Target, an actinomycete thymidylate synthase/dCMP hydroxymethylase domain-containing protein: MVELEIATVASGWPDVVALFAGDLPVRIATRHGVSFDLPGLTVWLRNPADLTPPPGYPYPELIKDYRDRLFGDQRESSLLHQRLRRWAPADGTPVDQFAQAVALLRQDEHSRSAVFSTWQPEEDLGGRFPVSPVGGALRIVADELVLFLTARSVDVWVGLVPELLTFAQLASDAALDLGLTRSQVCYQAWSAHLYEVDYLTYLSETR

Starting design, a 69-residue minibinder: HVLGKRDKELKKHFEELAQKSLDKVAELKAEGDSPENQALIALNLAIAAKHKVGAQLVENGPEMIDYFE

Here is the predicted structure of the unmutated complex.
Amino acid sequence: MVELEIATVASGWPDVVALFAGDLPVRIATRHGVSFDLPGLTVWLRNPADLTPPPGYPYPELIKDYRDRLFGDQRESSLLHQRLRRWAPADGTPVDQFAQAVALLRQDEHSRSAVFSTWQPEEDLGGRFPVSPVGGALRIVADELVLFLTARSVDVWVGLVPELLTFAQLASDAALDLGLTRSQVCYQAWSAHLYEVDYLTYLSETR
Amino acid sequence: HVLGKRDKELKKHFEELAQKSLDKVAELKAEGDSPENQALIALNLAIAAKHKVGAQLVENGPEMIDYFE
Repeated sequence: MVELEIATVASGWPDVVALFAGDLPVRIATRHGVSFDLPGLTVWLRNPADLTPPPGYPYPELIKDYRDRLFGDQRESSLLHQRLRRWAPADGTPVDQFAQAVALLRQDEHSRSAVFSTWQPEEDLGGRFPVSPVGGALRIVADELVLFLTARSVDVWVGLVPELLTFAQLASDAALDLGLTRSQVCYQAWSAHLYEVDYLTYLSETR
Repeated sequence: HVLGKRDKELKKHFEELAQKSLDKVAELKAEGDSPENQALIALNLAIAAKHKVGAQLVENGPEMIDYFE
């Protein structure tokens, strides 16, 4: 288990990738190629309001795509958006879990129950394309909003930046909605991995 | 499968990234045959292949998501 504190996504993303230059990652052959896997990574993002993308991140269109799909661009919202903002029990009214978590904190700033779940066992467990975030929580600690997010799997080269920036925006927006000026994101991945081709690209850029 | 506007822009981005790496391969081949150049050529060919796969998978949205998670 590795824990890292970063000030911003832009400044911290290189430090996350640099973890894969050490001896801790496990080499795993996959159908998509060789990957280096950290079984458990925690990232504390101290300034989520700074949404500047890392200068070296190669997929700026994926940042926009992830954010638009999670925020519910009307016709192209993601499965993750549906689960977080429009959770539909079998015969019930859709539930906006994130808004209800914020509402719990508005009613009780010390709540420990402002939790949201994005994993659905019937669809995801053993499914072909399971969602990556499984859930999270909101808390207020010392007048600061903390968004906790847990992902089962993240590609740190391609997927981490769009995900962190998008949930950083959600955390900042929730803080403002609650009358708070400060927020953080605590991001945990059970698998944080880097494909060999991306590791070699990283090395070529840092050597 | 019919691509939306956003998916067409994403596919074009991947195709441009693939072509950038192929252009780099051509430059490296023109510079000579050093072991360093051969390693950089191999890397840029792998990057190009990755982005060509990404471009093809945009049409299969769920498979593209799996590839990047």

The site on the target includes an acidic helical stretch (E61, D65, D68), two aromatic loop residues (Y59, F129), a short strand (S153 to D155) and the nonpolar V158 just beyond it. Below, target residues are labelled as such, and all others belong to the binder. Every structure and every effect on binding comes from computation rather than measurement. Each mutant is built on, and compared with, the working design, meaning the best one so far.

Q: Could F68V+E69S give the binder a tighter hold on the target?

A: Yes, a tighter hold is predicted. The starting design has no reliable placement, whereas this mutant docks its C-terminus along the target strand. V68 forms a backbone-to-backbone hydrogen bond with target D155 and rests against target V158. S69 hydrogen-bonds to target R152 and makes backbone hydrogen bonds with target S153 and H193. Smaller side chains may let the backbone approach, though neither mutation is tested alone. Both are kept.

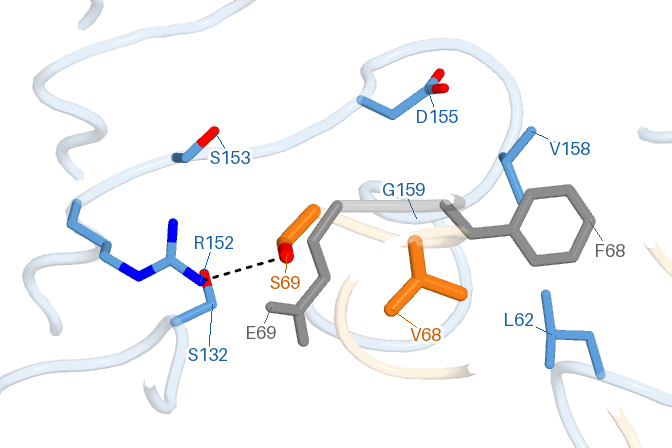
F68V+E69S, with old side chains in gray, new ones in orange, and target residues including R152, S153, D155 and V158 in blue. The close-ups each come from a single predicted structure, whose polar contacts are dashed; the text counts only contacts that most of the models share.

Q: Is binding increased, decreased or unchanged by D66H?

A: Essentially unchanged, as modelled. D66, in helix 3, forms a salt bridge with target R31 and lies against target F129. Histidine keeps only the latter contact, suggesting that the bridge is dispensable. The working design keeps D66.

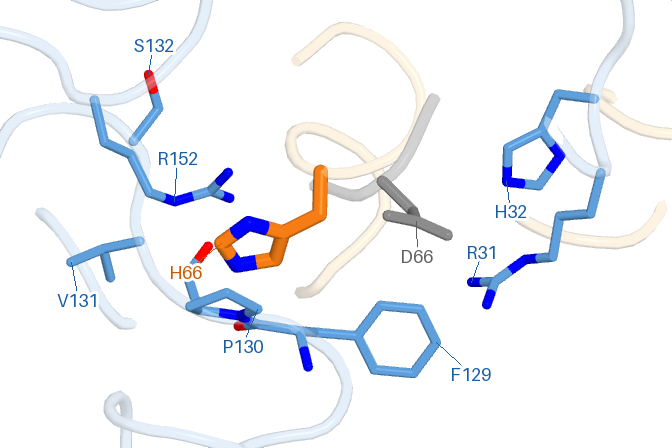
D66H near target R31, F129 and P130.

Q: Is binding impaired by R6Q?

A: No, it is predicted to be preserved. R6, in helix 1, pairs with target D68 and touches target K64 and D65, which puts two positive charges close together. Glutamine simply hydrogen-bonds to target D68, while I47 gains contact with target V197. The lost attraction and lost repulsion may cancel. The mutation is not kept.

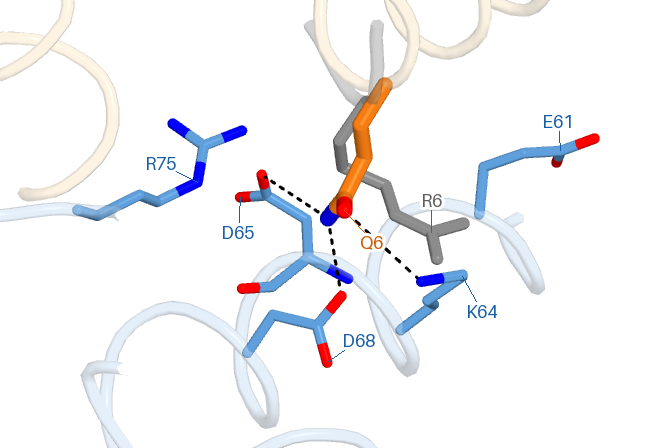
R6Q beside target K64, D65 and D68.

Q: How does P62V change binding?

A: It boosts predicted binding. Both side chains touch target F129 from a binder loop, so the differences lie elsewhere. I65 gains contact with target Y66, and S69 with target S132. Meanwhile D66 loses its bridge to target R31, Y67 leaves target V158, and S69 loses its bond to target H193. Replacing the rigid proline may let helix 3 settle differently. V62 joins the working design.

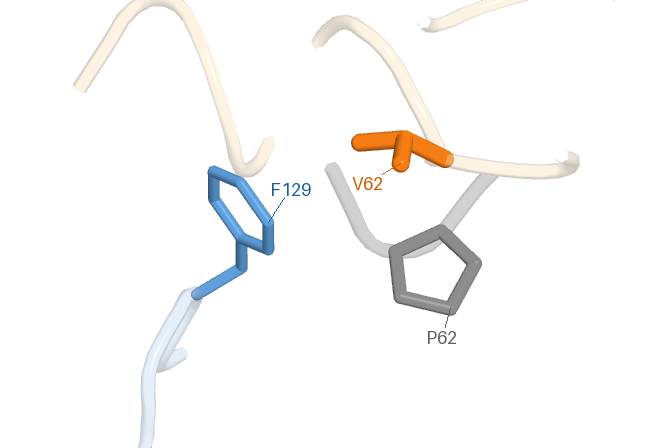
P62V beside target F129.

Q: Could R6Y+E36W tighten the binder's hold?

A: No, the modelled hold is looser. Y6 lies against target K64, D68 and E76, with a hydrogen bond replacing the salt bridge to target D68. In helix 2, W36 only grazes target R207, where E36 has no lasting contact. Since R6Q gives up the same bridge harmlessly, these contacts do not clearly explain the decline. Both mutations are dropped.

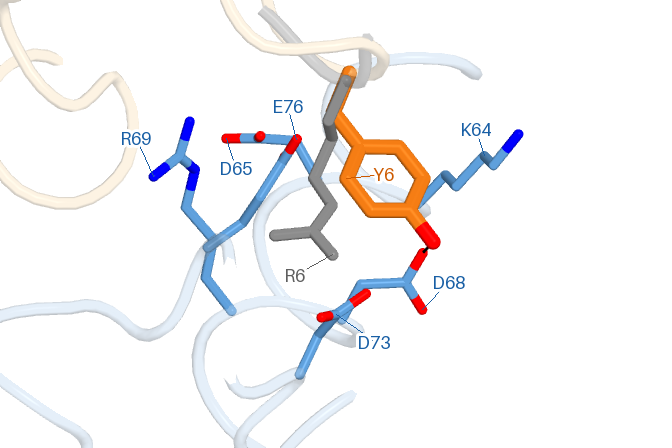
R6Y among target K64, D68 and E76.

Q: Does L10R+Y67N increase binding, decrease it or leave it unchanged?

A: Predicted binding decreases sharply. In the working design, L10 in helix 1 nestles against target E61, L62 and D65, and Y67 in helix 3 meets target F129. The mutant cannot be placed reliably at all. Disturbing both patches may be too much, but the blame cannot be divided. Neither mutation is kept.

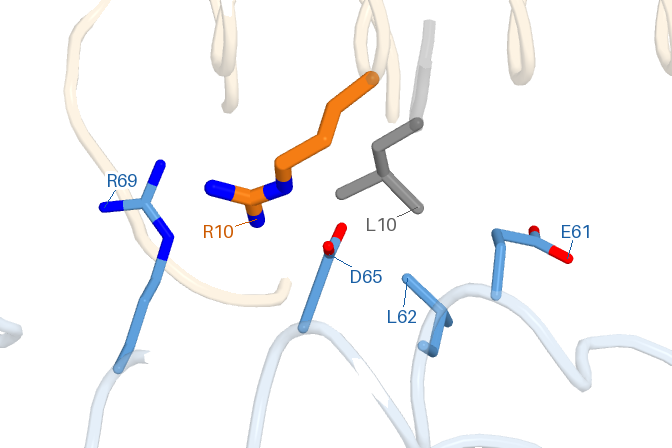
L10R with target E61, L62 and D65.

Q: Does Y67P impair binding?

A: Yes, severely, according to the prediction. The tyrosine that meets target F129 is gone, and no dependable binding arrangement remains. Proline lacks a backbone NH and may also distort helix 3 just before V68 pairs with the target strand. Y67 stays.

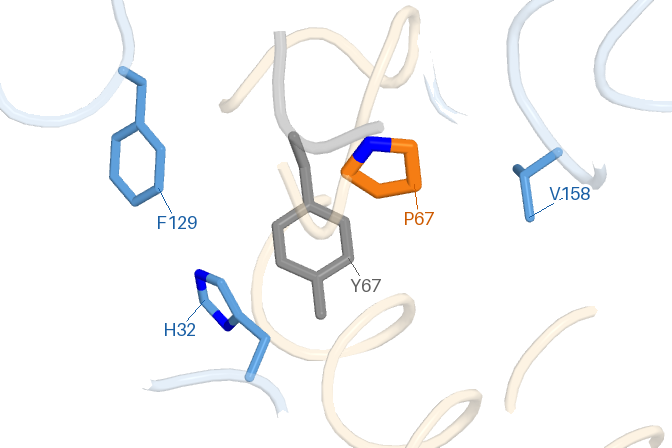
Y67P with target H32, F129 and V158.

Q: What does L17K+Y67R do to binding?

A: It erodes computed binding. Like leucine, K17 in helix 1 touches target Y59, and it adds packing and a hydrogen bond to the backbone at target P58. However, K50 loses its hydrogen bond to target Y59. R67 still reaches target F129. Charged side chains may be poorer partners for these two rings, though their effects are not separated. The mutant is set aside.

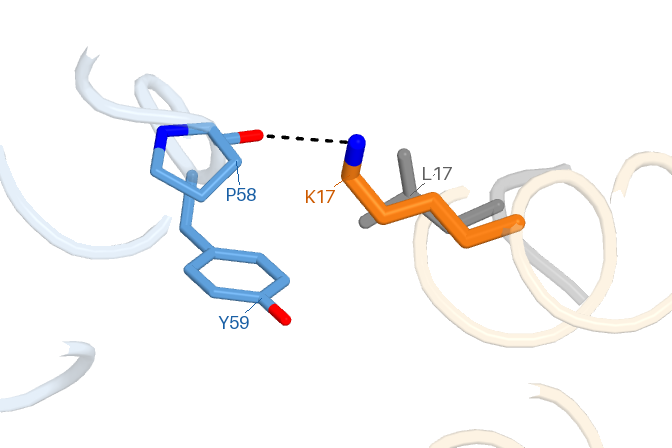
L17K beside target P58 and Y59.

Q: Could E9H give a firmer grip?

A: No, the predicted grip stays similar. E9, in helix 1, bridges to target K64 but sits near the like-charged target E61. Histidine only brushes that glutamate, and H13 loses contact with target P60. Removing an attraction and a repulsion together plausibly evens out. E9 is retained.

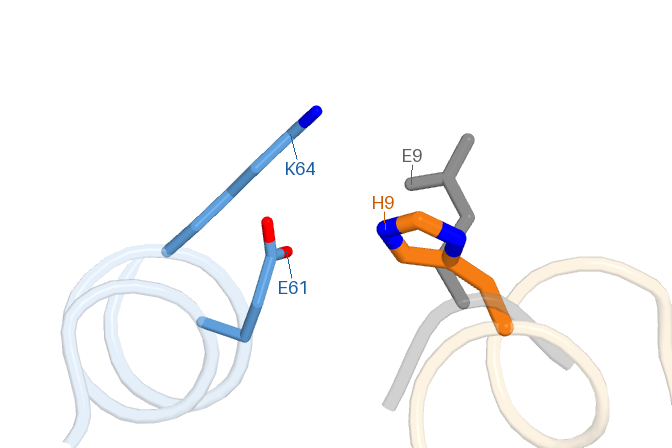
E9H near target E61 and K64.

Q: Does L10H count as raising binding, lowering it or neither?

A: Neither, as computed. Histidine keeps leucine's contacts with target E61 and D65 but not with target L62. Polar contacts shift around it: H13 hydrogen-bonds to target E61, and E63 bridges to target R69 while nearing the like-charged target D65. Such rearrangements may offset the lost packing. The working design is unchanged.

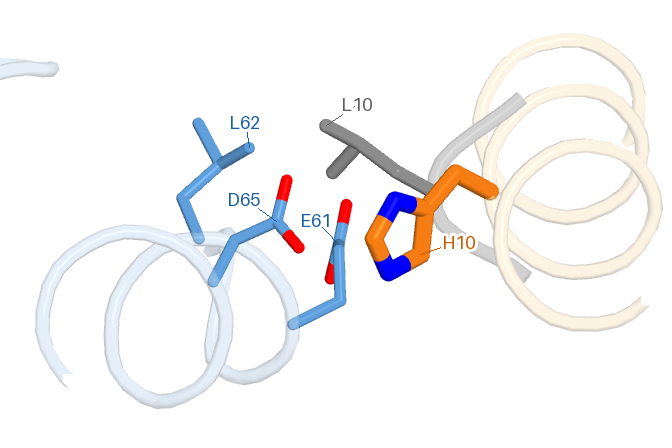
L10H with target E61, L62 and D65.

Q: Is binding impaired by E9W+Y67A?

A: Yes, it is expected to suffer. W9 leans on target E61 and gives up the bridge to target K64. A67 still touches target F129, as L57 now does. L10 loses target D65, and H13 trades packing with target Y59 and P60 for a hydrogen bond to target E61. Losing the tyrosine ring would fit the other position 67 mutants, but E9W may contribute. Both are discarded.

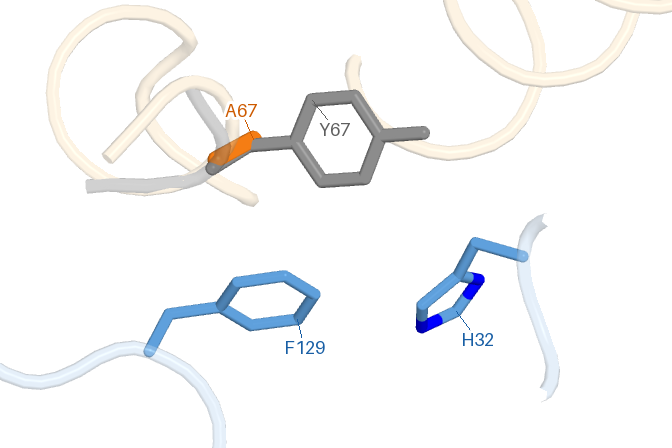
Y67A near target H32 and F129.

Q: Briefly, how does D66N affect binding?

A: It strengthens modelled binding. Aspartate touches only target F129, while asparagine also reaches target P130. With the bridge to target R31 already gone, a neutral amide may suit this nonpolar patch better than a charge. Histidine brings no gain in the earlier design, so shape could matter too. N66 is carried forward.

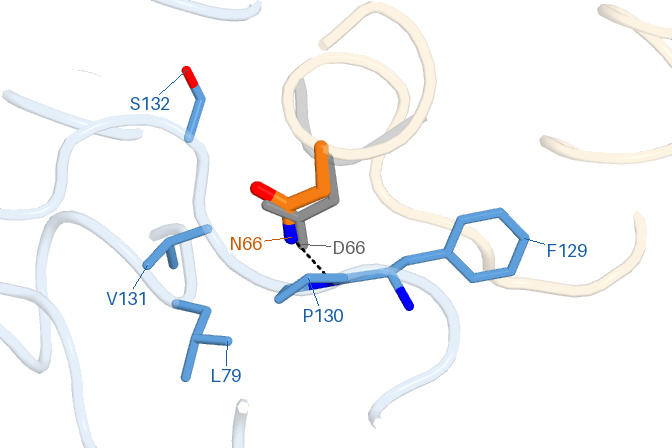
D66N beside target F129 and P130.

Q: Could G54F give the binder a tighter hold?

A: Yes, the computed hold is tighter. G54, in helix 2, makes no consistent contact, whereas phenylalanine reaches target V158. The ring probably fills empty space and buries nonpolar surface, and replacing glycine may also steady the helix. F54 enters the working design.

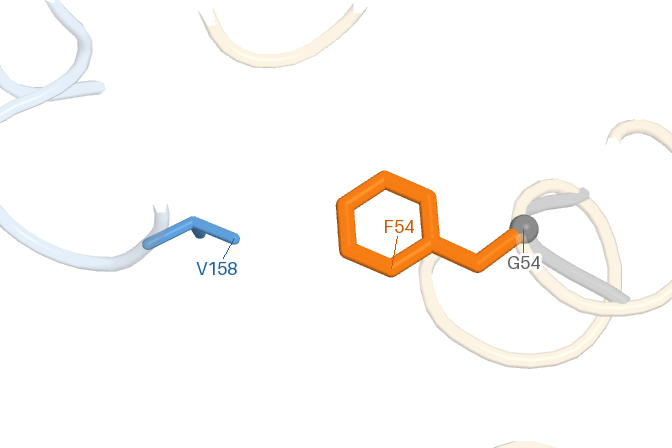
G54F with target V158.

Q: Is binding higher, lower or the same with R6H?

A: About the same, in the prediction. R6 now only rests against target D65. Histidine adds hydrogen bonds to that residue and touches target K64, without evident benefit, perhaps because water competes for such bonds. R6 remains.

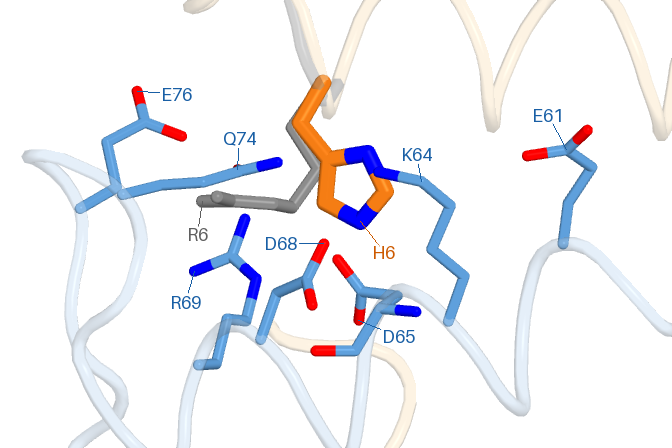
R6H near target K64, D65 and D68.

Q: Does I47S harm binding?

A: No, modelled binding is preserved. I47, in helix 2, only skims target V197 and T201, and serine still skims target V197. There seems to be little packing to lose. The mutation is not adopted.

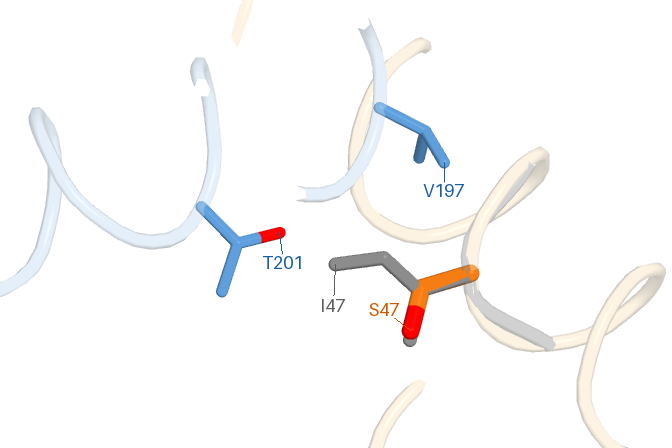
I47S near target V197 and T201.

Q: How does D7A change binding?

A: It leaves predicted binding much as it is. D7, in helix 1, bridges to target R69 but lies near the like-charged target D65. Alanine sheds both interactions and just grazes target R69, apparently another even trade. D7 stays.

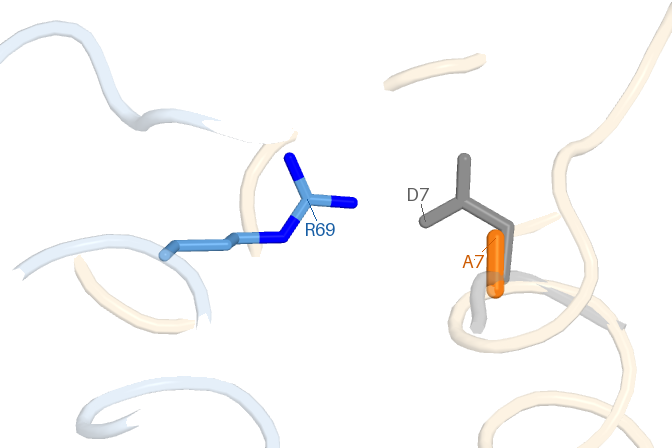
D7A beside target R69.

Q: Could E63F strengthen the hold on the target?

A: No, a looser hold is expected. From its loop, E63 fits against target S78 and L79 and hydrogen-bonds to the latter's backbone. Phenylalanine cannot make that bond and moves to target L62, while helix 1 contacts shift and L10 loses target E61. The glutamate probably helps position the loop, and it is retained.

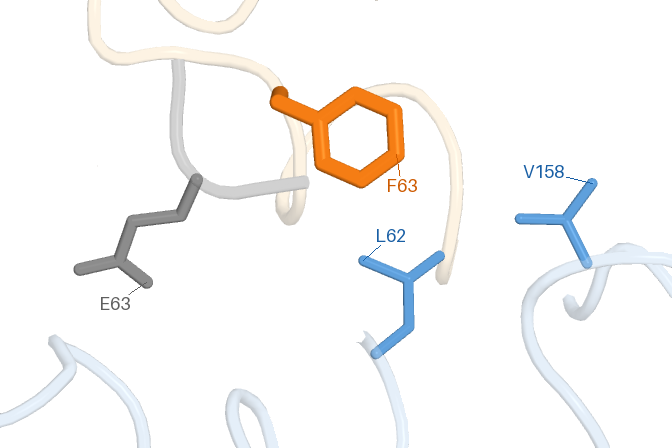
E63F near target L62 and V158, with the old binder laid onto the new pose.

The best design carries G54F+P62V+D66N+F68V+E69S and is predicted to bind far better than the start, with a confidently modelled interface: HVLGKRDKELKKHFEELAQKSLDKVAELKAEGDSPENQALIALNLAIAAKHKVFAQLVENGVEMINYVS

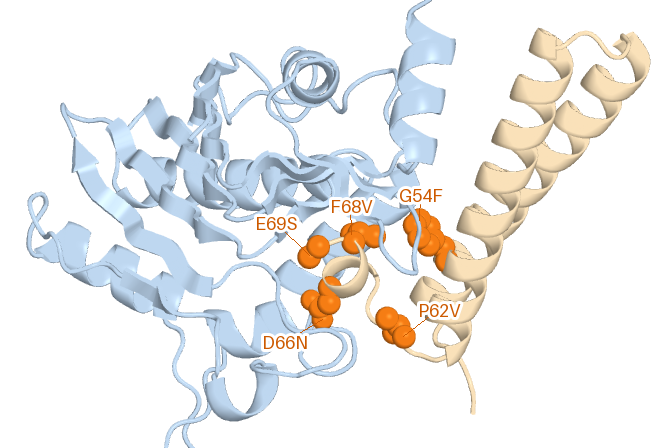
The final complex, with the target in pale blue, the binder in pale orange and side chains that differ from the start as orange spheres.

Q: What does this target want from a binder?

A: The predictions favor a compact C-terminal pair, V68 and S69, bonded to the target strand. Around target F129 they favor valine at 62, a neutral amide at 66 and tyrosine at 67. They also favor a large nonpolar side chain at 54 to cover target V158, and glutamate at 63 to bond with the backbone of target L79. H13, F14, L17, K50 and H51 surround target Y59, although none is tested alone.

Positions 6, 7, 9, 10 and 47 tolerate the single mutations tried, with no predicted gain. The changes to avoid are phenylalanine at 63 and replacement of Y67, especially by proline: every mutant lacking that tyrosine is predicted to bind worse, though most carry a second mutation.